# Designing a small binder for a Streptomyces CHAD domain

The target, a CHAD domain-containing protein from Streptomyces, presents helices on which leucines and alanines lie among arginines. How can a small protein cover that greasy surface while accommodating the charges beside it?

Target sequence: MNELAGIADRLPLSTQIHPEPRSGTGEDLEDAIRDLTRRFTYLAYTVATRDRQAQRYPHRYTPQLREGTAALARAATPTGRALAALGEAVTAAGRLHHLTHSPPGTGYTGDLQHTRTVLADHITQARTQLFAAARQLRADAHRLLATQTPPAPAALTTRPVAAAPSSPRGRSR

The starting binder has 74 residues: EEDEEDEEEFFRLMAPLVLARFFIEDIPEVRAFARLEDRYLDAEDPDELFRENKDEMLSAARAARARFEELLAR

Predicted structure:
């Protein structure tokens, strides 16, 4: 399973937010933000390190390595958008906590329901971005595996370790 | 000539594996290769490190690549 899709799957569904809130929503947000932040930091580190190595050793930075780094870098946009949406969800969760602990009879019922809807909307936005990033990374991985420099034709008969079965399956004719 | 072929194979194997760390929930082969890749990227003389550890590095890259391809076929 793709790790970004896994984070999305663990976020609460909108139906889990609208019923009586339980303490689990805050913990789910914290877990997702911690995991996503770690992966985003690693992504940024990896891209920067590969850019530095390309400057120090330009003869080694093959088109394939450059394309792999570019593919990883393209995931930064949807991953960052998911983090931003989760940040908005934290703001809404804090407001929801404040409203549920306000004195009764203040007329806050409409604000409670609106805030739950805003929280659910931000979580949905984060899920959408994470699934988009996961789909993009999978497509990029298939593309990278398919663009390998072909060896001499006679050598193909003995390459079980390096063979990429996913791409050759699509060739059925 | 053989060293050039092995180095070219290593870079071919390594290119898609940069994405594997985002796909992989704890596959030992991918983690083992990731540690070797980090040593290679941090090395003062990566050419020397590769020459001295060629068999280990190629074996780890091939194993990680095979596991990553299995994952993507799902």

Every structure and outcome here is computed, and none has been tested by experiment. Each candidate is built from the baseline, the best design so far, and compared with it.

## The first helix and the binder's ends

The first candidate has arginine in place of Phe11, leucine in place of Phe22 and histidine in place of Leu71. On the target, Phe11 touches Arg60 and Leu65, Phe22 meets Arg39, Tyr42, Leu43 and Leu72, and Leu71 grazes Met1 and Arg138. Is this an improvement?

Prediction: no, roughly equal. Leu22 trades target Tyr42 and Leu72 for Leu137, Arg11 keeps Leu65, and His71 hydrogen-bonds to Met1's backbone. Gains and losses may cancel.

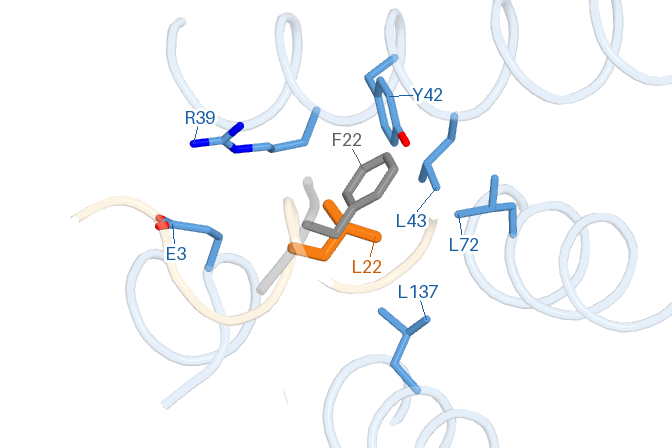
Leucine (orange) in place of Phe22 (gray), with target residues including Arg39, Tyr42 and Leu43 in blue. Here and below, any dashes link polar atoms that lie close in one sampled model; the text follows the consensus of the predictions, so the two can differ.

Next come methionine in place of Glu7, threonine in place of Phe11 and valine in place of Pro16. The originals respectively graze target Arg60, cover Arg60 and Leu65, and touch Leu145. Which binds more strongly, candidate or baseline?

Prediction: the candidate appears stronger and becomes the baseline. Met7 rests on target Arg60, Thr11 keeps Leu65, and Val16 spreads across Leu144, Leu145 and Gln148. Removing a helical proline may also help, but no mutation can take sole credit.

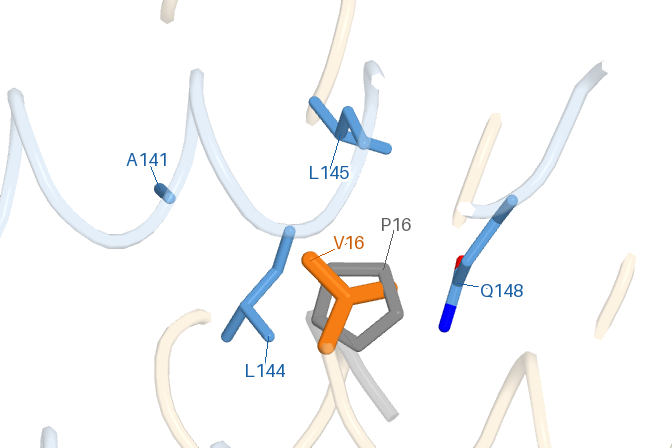
Valine in place of Pro16, beside target Leu144, Leu145 and Gln148.

Consider aspartate in place of Glu1, which has no lasting target contact. Does this strengthen, weaken or preserve binding?

Prediction: it preserves binding. Asp1 also stays clear. Binder Arg21 loses its hydrogen bond to target Tyr42, apparently at little cost.

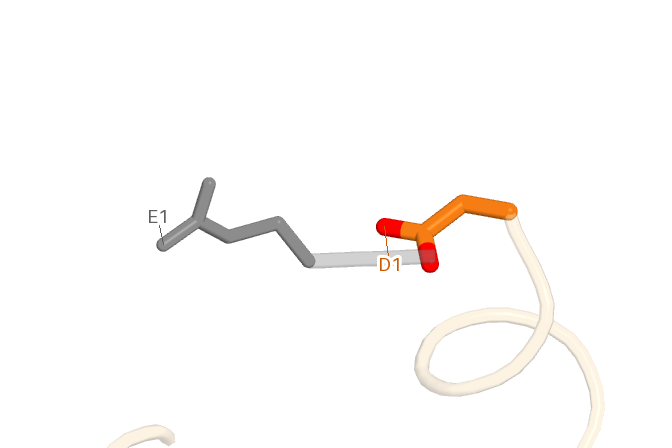
Aspartate in place of Glu1, with no target residue near enough to draw.

Now take aspartate in place of Glu2, which lacks steady contacts, and asparagine in place of Leu19, which nestles among target Ala71, Leu72, Asp140, Ala141 and Leu144. What happens to binding?

Prediction: decline. Asp2 stays clear, while Asn19 exchanges that packing for a hydrogen bond to target Leu137's backbone. A polar amide probably suits this largely greasy pocket poorly.

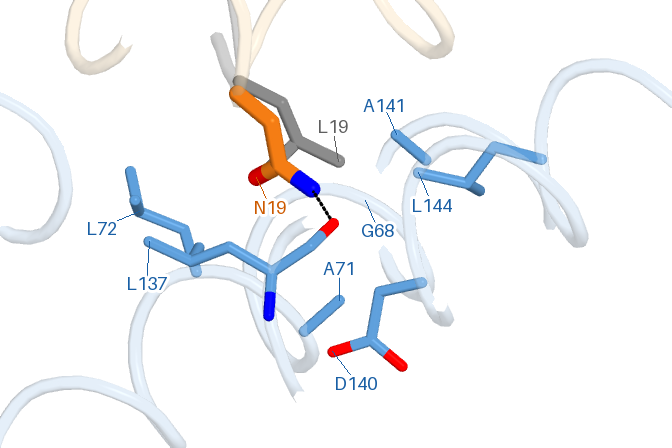
Asparagine in place of Leu19, among target Ala71, Leu72, Leu137 and Leu144.

This candidate has leucine in place of Ala15, aspartate in place of Val18 and valine in place of Arg21. On the target, Ala15 touches Gln64 and Leu65, Val18 touches Arg50 and Gly68, and Arg21 bonds to and leans on Tyr42. Does it beat the baseline?

Prediction: no, a large step backward. The binder shifts. Asp18 forms a salt bridge with target Arg50, but Leu15 loses Gln64 and Val21 cannot hydrogen-bond to Tyr42. Added bulk at 15 or a partly buried charge at 18 could be responsible.

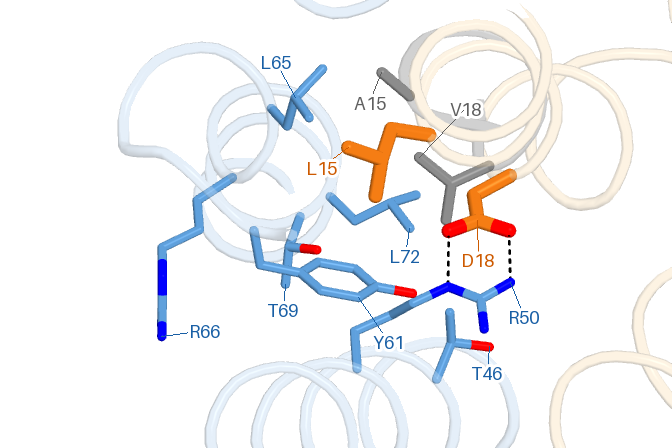
Leucine in place of Ala15 and aspartate in place of Val18, near target Arg50, Leu65 and Leu72.

Try glutamine in place of Asp3, which has no steady partner, and methionine in place of Val16, which lies on target Leu144, Leu145 and Gln148. Which design ranks higher?

Prediction: the baseline binds more strongly. Gln3 stays clear and Met16 keeps valine's partners, so the contacts leave the loss unexplained.

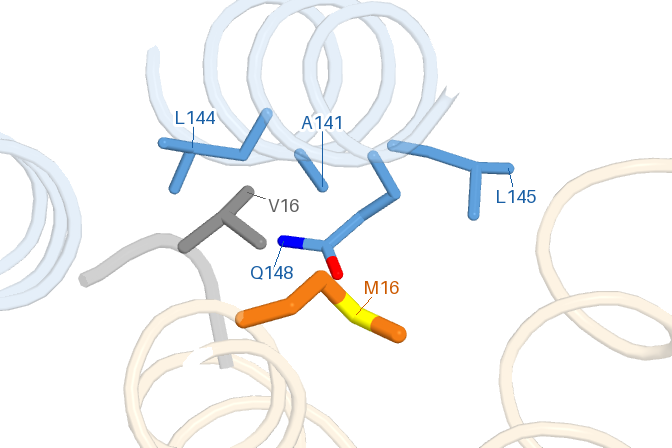
Methionine in place of Val16, beside target Leu144, Leu145 and Gln148.

## The first helix's interface face and the third helix

Here are tryptophan in place of Arg21, tyrosine in place of Phe23 and tyrosine in place of Asp55. Arg21 engages target Tyr42, Phe23 touches Leu137, and Asp55 has no steady partner. Is binding strengthened, weakened or preserved?

Prediction: preserved. Trp21 lies against target Arg39 and Tyr42 without the hydrogen bond, Tyr23 moves to Met1 and Asn2, and Tyr55 stays clear. The new packing may simply offset what is lost.

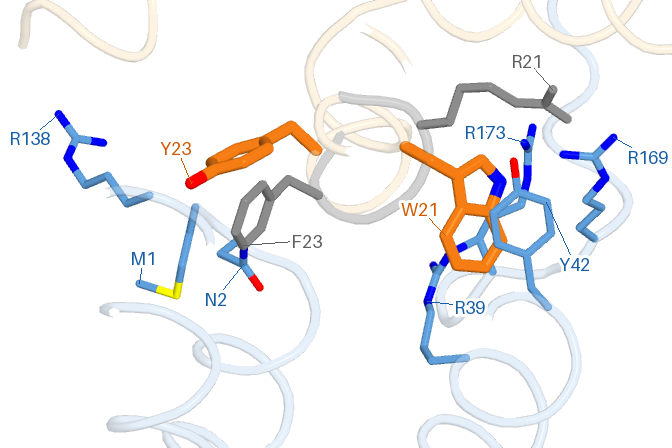
Tryptophan in place of Arg21 and tyrosine in place of Phe23, near target Met1, Asn2, Arg39 and Tyr42.

What about tyrosine in place of Leu19, in the pocket lined by target Ala71, Leu72, Asp140, Ala141 and Leu144? Which word describes the effect?

Prediction: decline. Tyr19 hydrogen-bonds to target Leu72's backbone but loses Ala71, and binder Val18 leaves Arg50 and Gly68. Together with the asparagine result, this suggests that leucine's fit is worth more than a hydrogen bond.

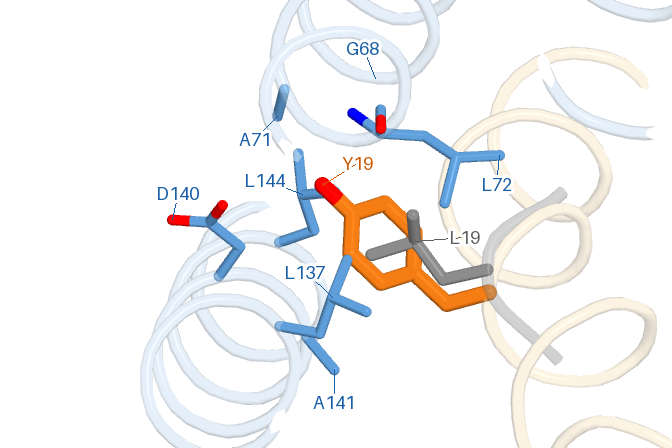
Tyrosine in place of Leu19, among target Ala71, Leu72, Ala141 and Leu144.

Next are tyrosine in place of Val16, which covers target Leu144, Leu145 and Gln148, and leucine in place of Ala43, a loop residue brushing target Tyr57. Is this pair an improvement?

Prediction: no, a large step backward. Tyr16 keeps the same partners, Leu43 only brushes target Gln53, and binder Arg65 loses target Leu145. Given the methionine result, position 16 may have little spare room, though neither candidate isolates it.

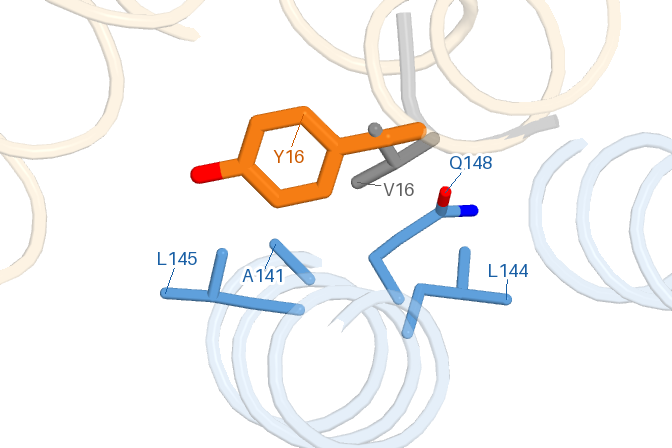
Tyrosine in place of Val16, beside target Leu144, Leu145 and Gln148.

Now combine threonine in place of Asp6, valine in place of Leu13 and alanine in place of Leu72. Asp6 has no steady partner, Leu13 grazes target Gln148, and the binder's Leu72 rests on target Arg138 and Ala141, with a backbone hydrogen bond to Arg138. Which design binds more strongly?

Prediction: the baseline, by far. Thr6 and Val13 hold no steady contacts, Ala72 only skims target Arg138 and His142, and binder Arg74 loses its bond to Arg138. The third helix has probably lost an anchor, though threonine and valine could also destabilize the first.

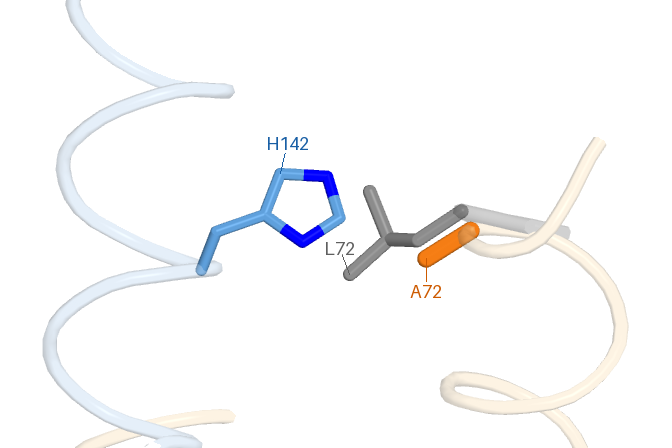
Alanine in place of the binder's Leu72, near target His142.

Consider methionine in place of Phe23, which touches target Leu137. Does binding strengthen, weaken or hold?

Prediction: it strengthens, giving a new baseline. Met23 keeps Leu137 and pairs its backbone with that of target Glu3. Binder Phe22 reaches target Ala75, and a backbone hydrogen bond links Val18 to Tyr42 as Arg21's bond disappears. A flexible chain may let this end of the helix settle closer.

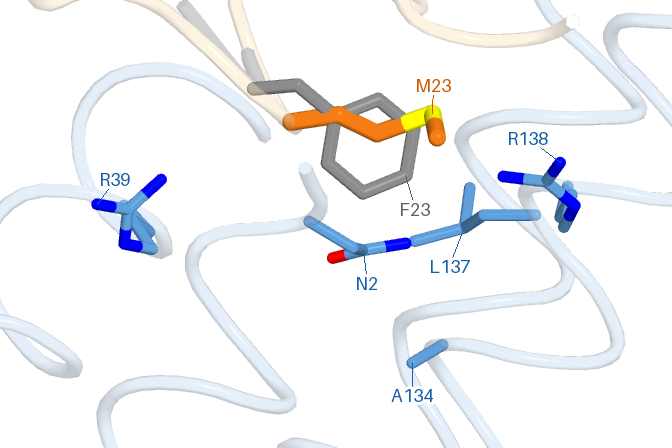
Methionine in place of Phe23, near target Asn2, Leu137 and Arg138.

Take glycine in place of Ala15, which touches target Gln64 and Leu65. What is the effect?

Prediction: none. Gly15 only skims those residues, while binder Arg12 picks up Gln64, perhaps compensating for the missing methyl group.

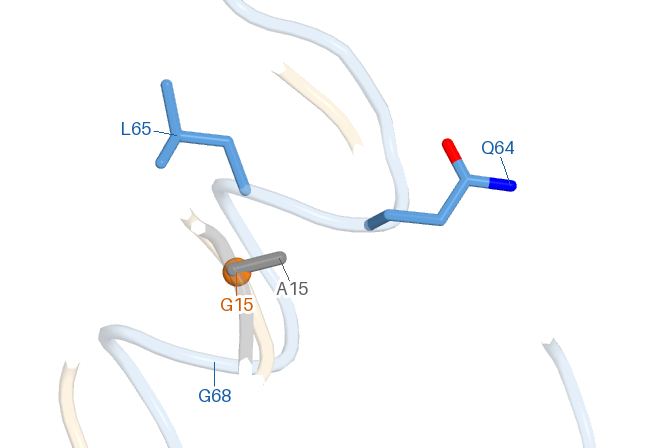
Glycine in place of Ala15, facing target Gln64, Leu65 and Gly68.

## The second helix and the pocket by target Tyr42

This candidate has tryptophan in place of Arg21, methionine in place of Phe22 and histidine in place of Glu25. On the target, Arg21 leans on Tyr42, Phe22 fills a pocket including Tyr42, Leu43, Leu72, Ala75 and Leu137, and Glu25 forms a salt bridge with Arg38. Does it improve on the baseline?

Prediction: no, a large step backward. Trp21 keeps target Tyr42, but Met22 loses Tyr42, Ala75 and Leu137, and His25 replaces the salt bridge with hydrogen bonds and packing at Arg38 and Arg39. Tryptophan was tolerated earlier, so the other mutations are likelier causes.

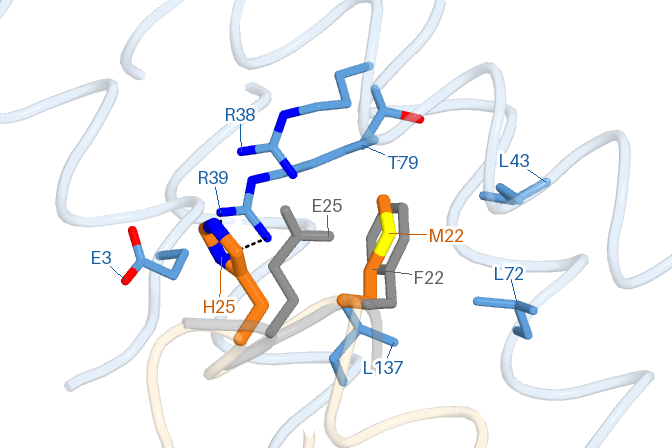
Methionine in place of Phe22 and histidine in place of Glu25, near target Arg38, Arg39 and Leu43.

On the second helix, try tyrosine in place of Leu41, which touches target Thr49. Which design binds more strongly?

Prediction: neither; they look equivalent. Tyr41 adds packing with target Gln53 and a hydrogen bond to Arg50. These may be too exposed to contribute much.

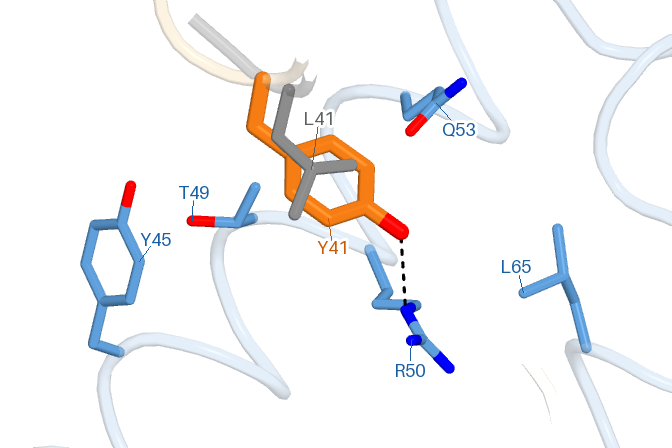
Tyrosine in place of Leu41, near target Thr49, Arg50 and Gln53.

Now pair valine in place of Leu41 with arginine in place of Glu69, whose target partners are Thr49 and Leu145 respectively. Is binding strengthened, weakened or preserved?

Prediction: strengthened, and both mutations join the baseline. Those partners remain, a backbone hydrogen bond joins Val41 to target Arg52, and binder Arg65 now bonds to and lies against Gln148. Either mutation could account for the gain.

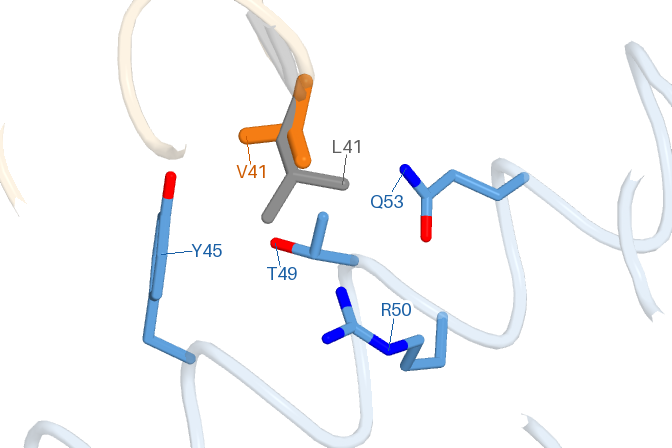
Valine in place of Leu41, near target Tyr45, Thr49 and Gln53.

Consider valine in place of Phe22, whose ring touches target Leu4, Arg39, Tyr42, Leu43, Leu72, Ala75 and Leu137. Which word sums up the effect?

Prediction: decline, and a steep one. Val22 packs only against target Tyr42, Leu43 and Leu72, probably leaving the pocket underfilled. Leucine, tolerated earlier alongside other mutations, reaches farther.

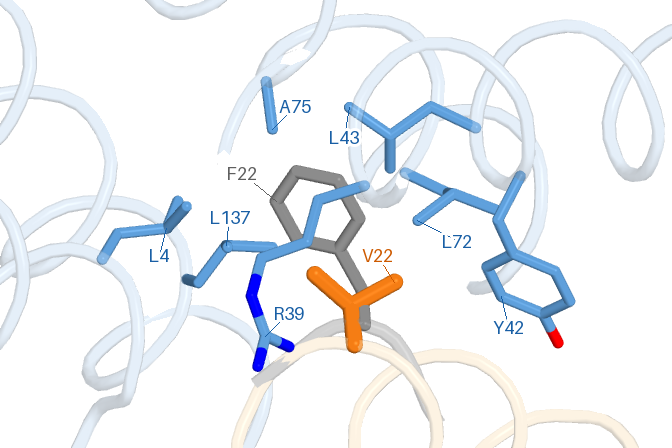
Valine in place of Phe22, among target Tyr42, Leu43, Leu72 and Leu137.

## What the target asks of a binder

The best design carries Met7, Thr11, Val16, Met23, Val41 and Arg69. It is predicted to bind far better than the start, with a confidently modelled interface.

Final sequence: EEDEEDMEEFTRLMAVLVLARFMIEDIPEVRAFARLEDRYVDAEDPDELFRENKDEMLSAARAARARFRELLAR

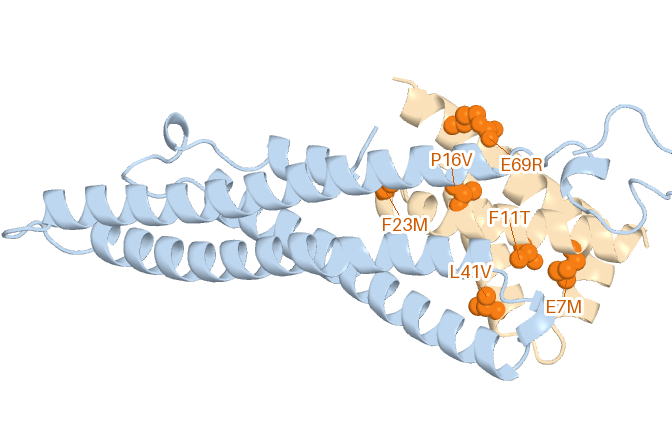
The final complex, with the target pale blue, the binder pale orange and side chains that differ from the start as orange spheres.

The predictions favor a nonpolar face on the binder's first helix: leucine at 19 against target Ala71 and Leu144, a large hydrophobe such as phenylalanine at 22 between Tyr42 and Leu137, and flexible methionine at 23. Less certainly, because mutations came in groups, they favor a small residue at 15, valine at 16 and 18, and leucine at 72 against target Arg138. Around this core, binder Glu4, Glu25, Glu37, Asp42 and Asp47 pair with target arginines, while positions 1, 21 and 41 tolerate variation.

The predictions argue against sharply shrinking 22 or 72, enlarging 16, and trading snug packing at 18 or 19 for a polar group, even one that gains a hydrogen bond or salt bridge.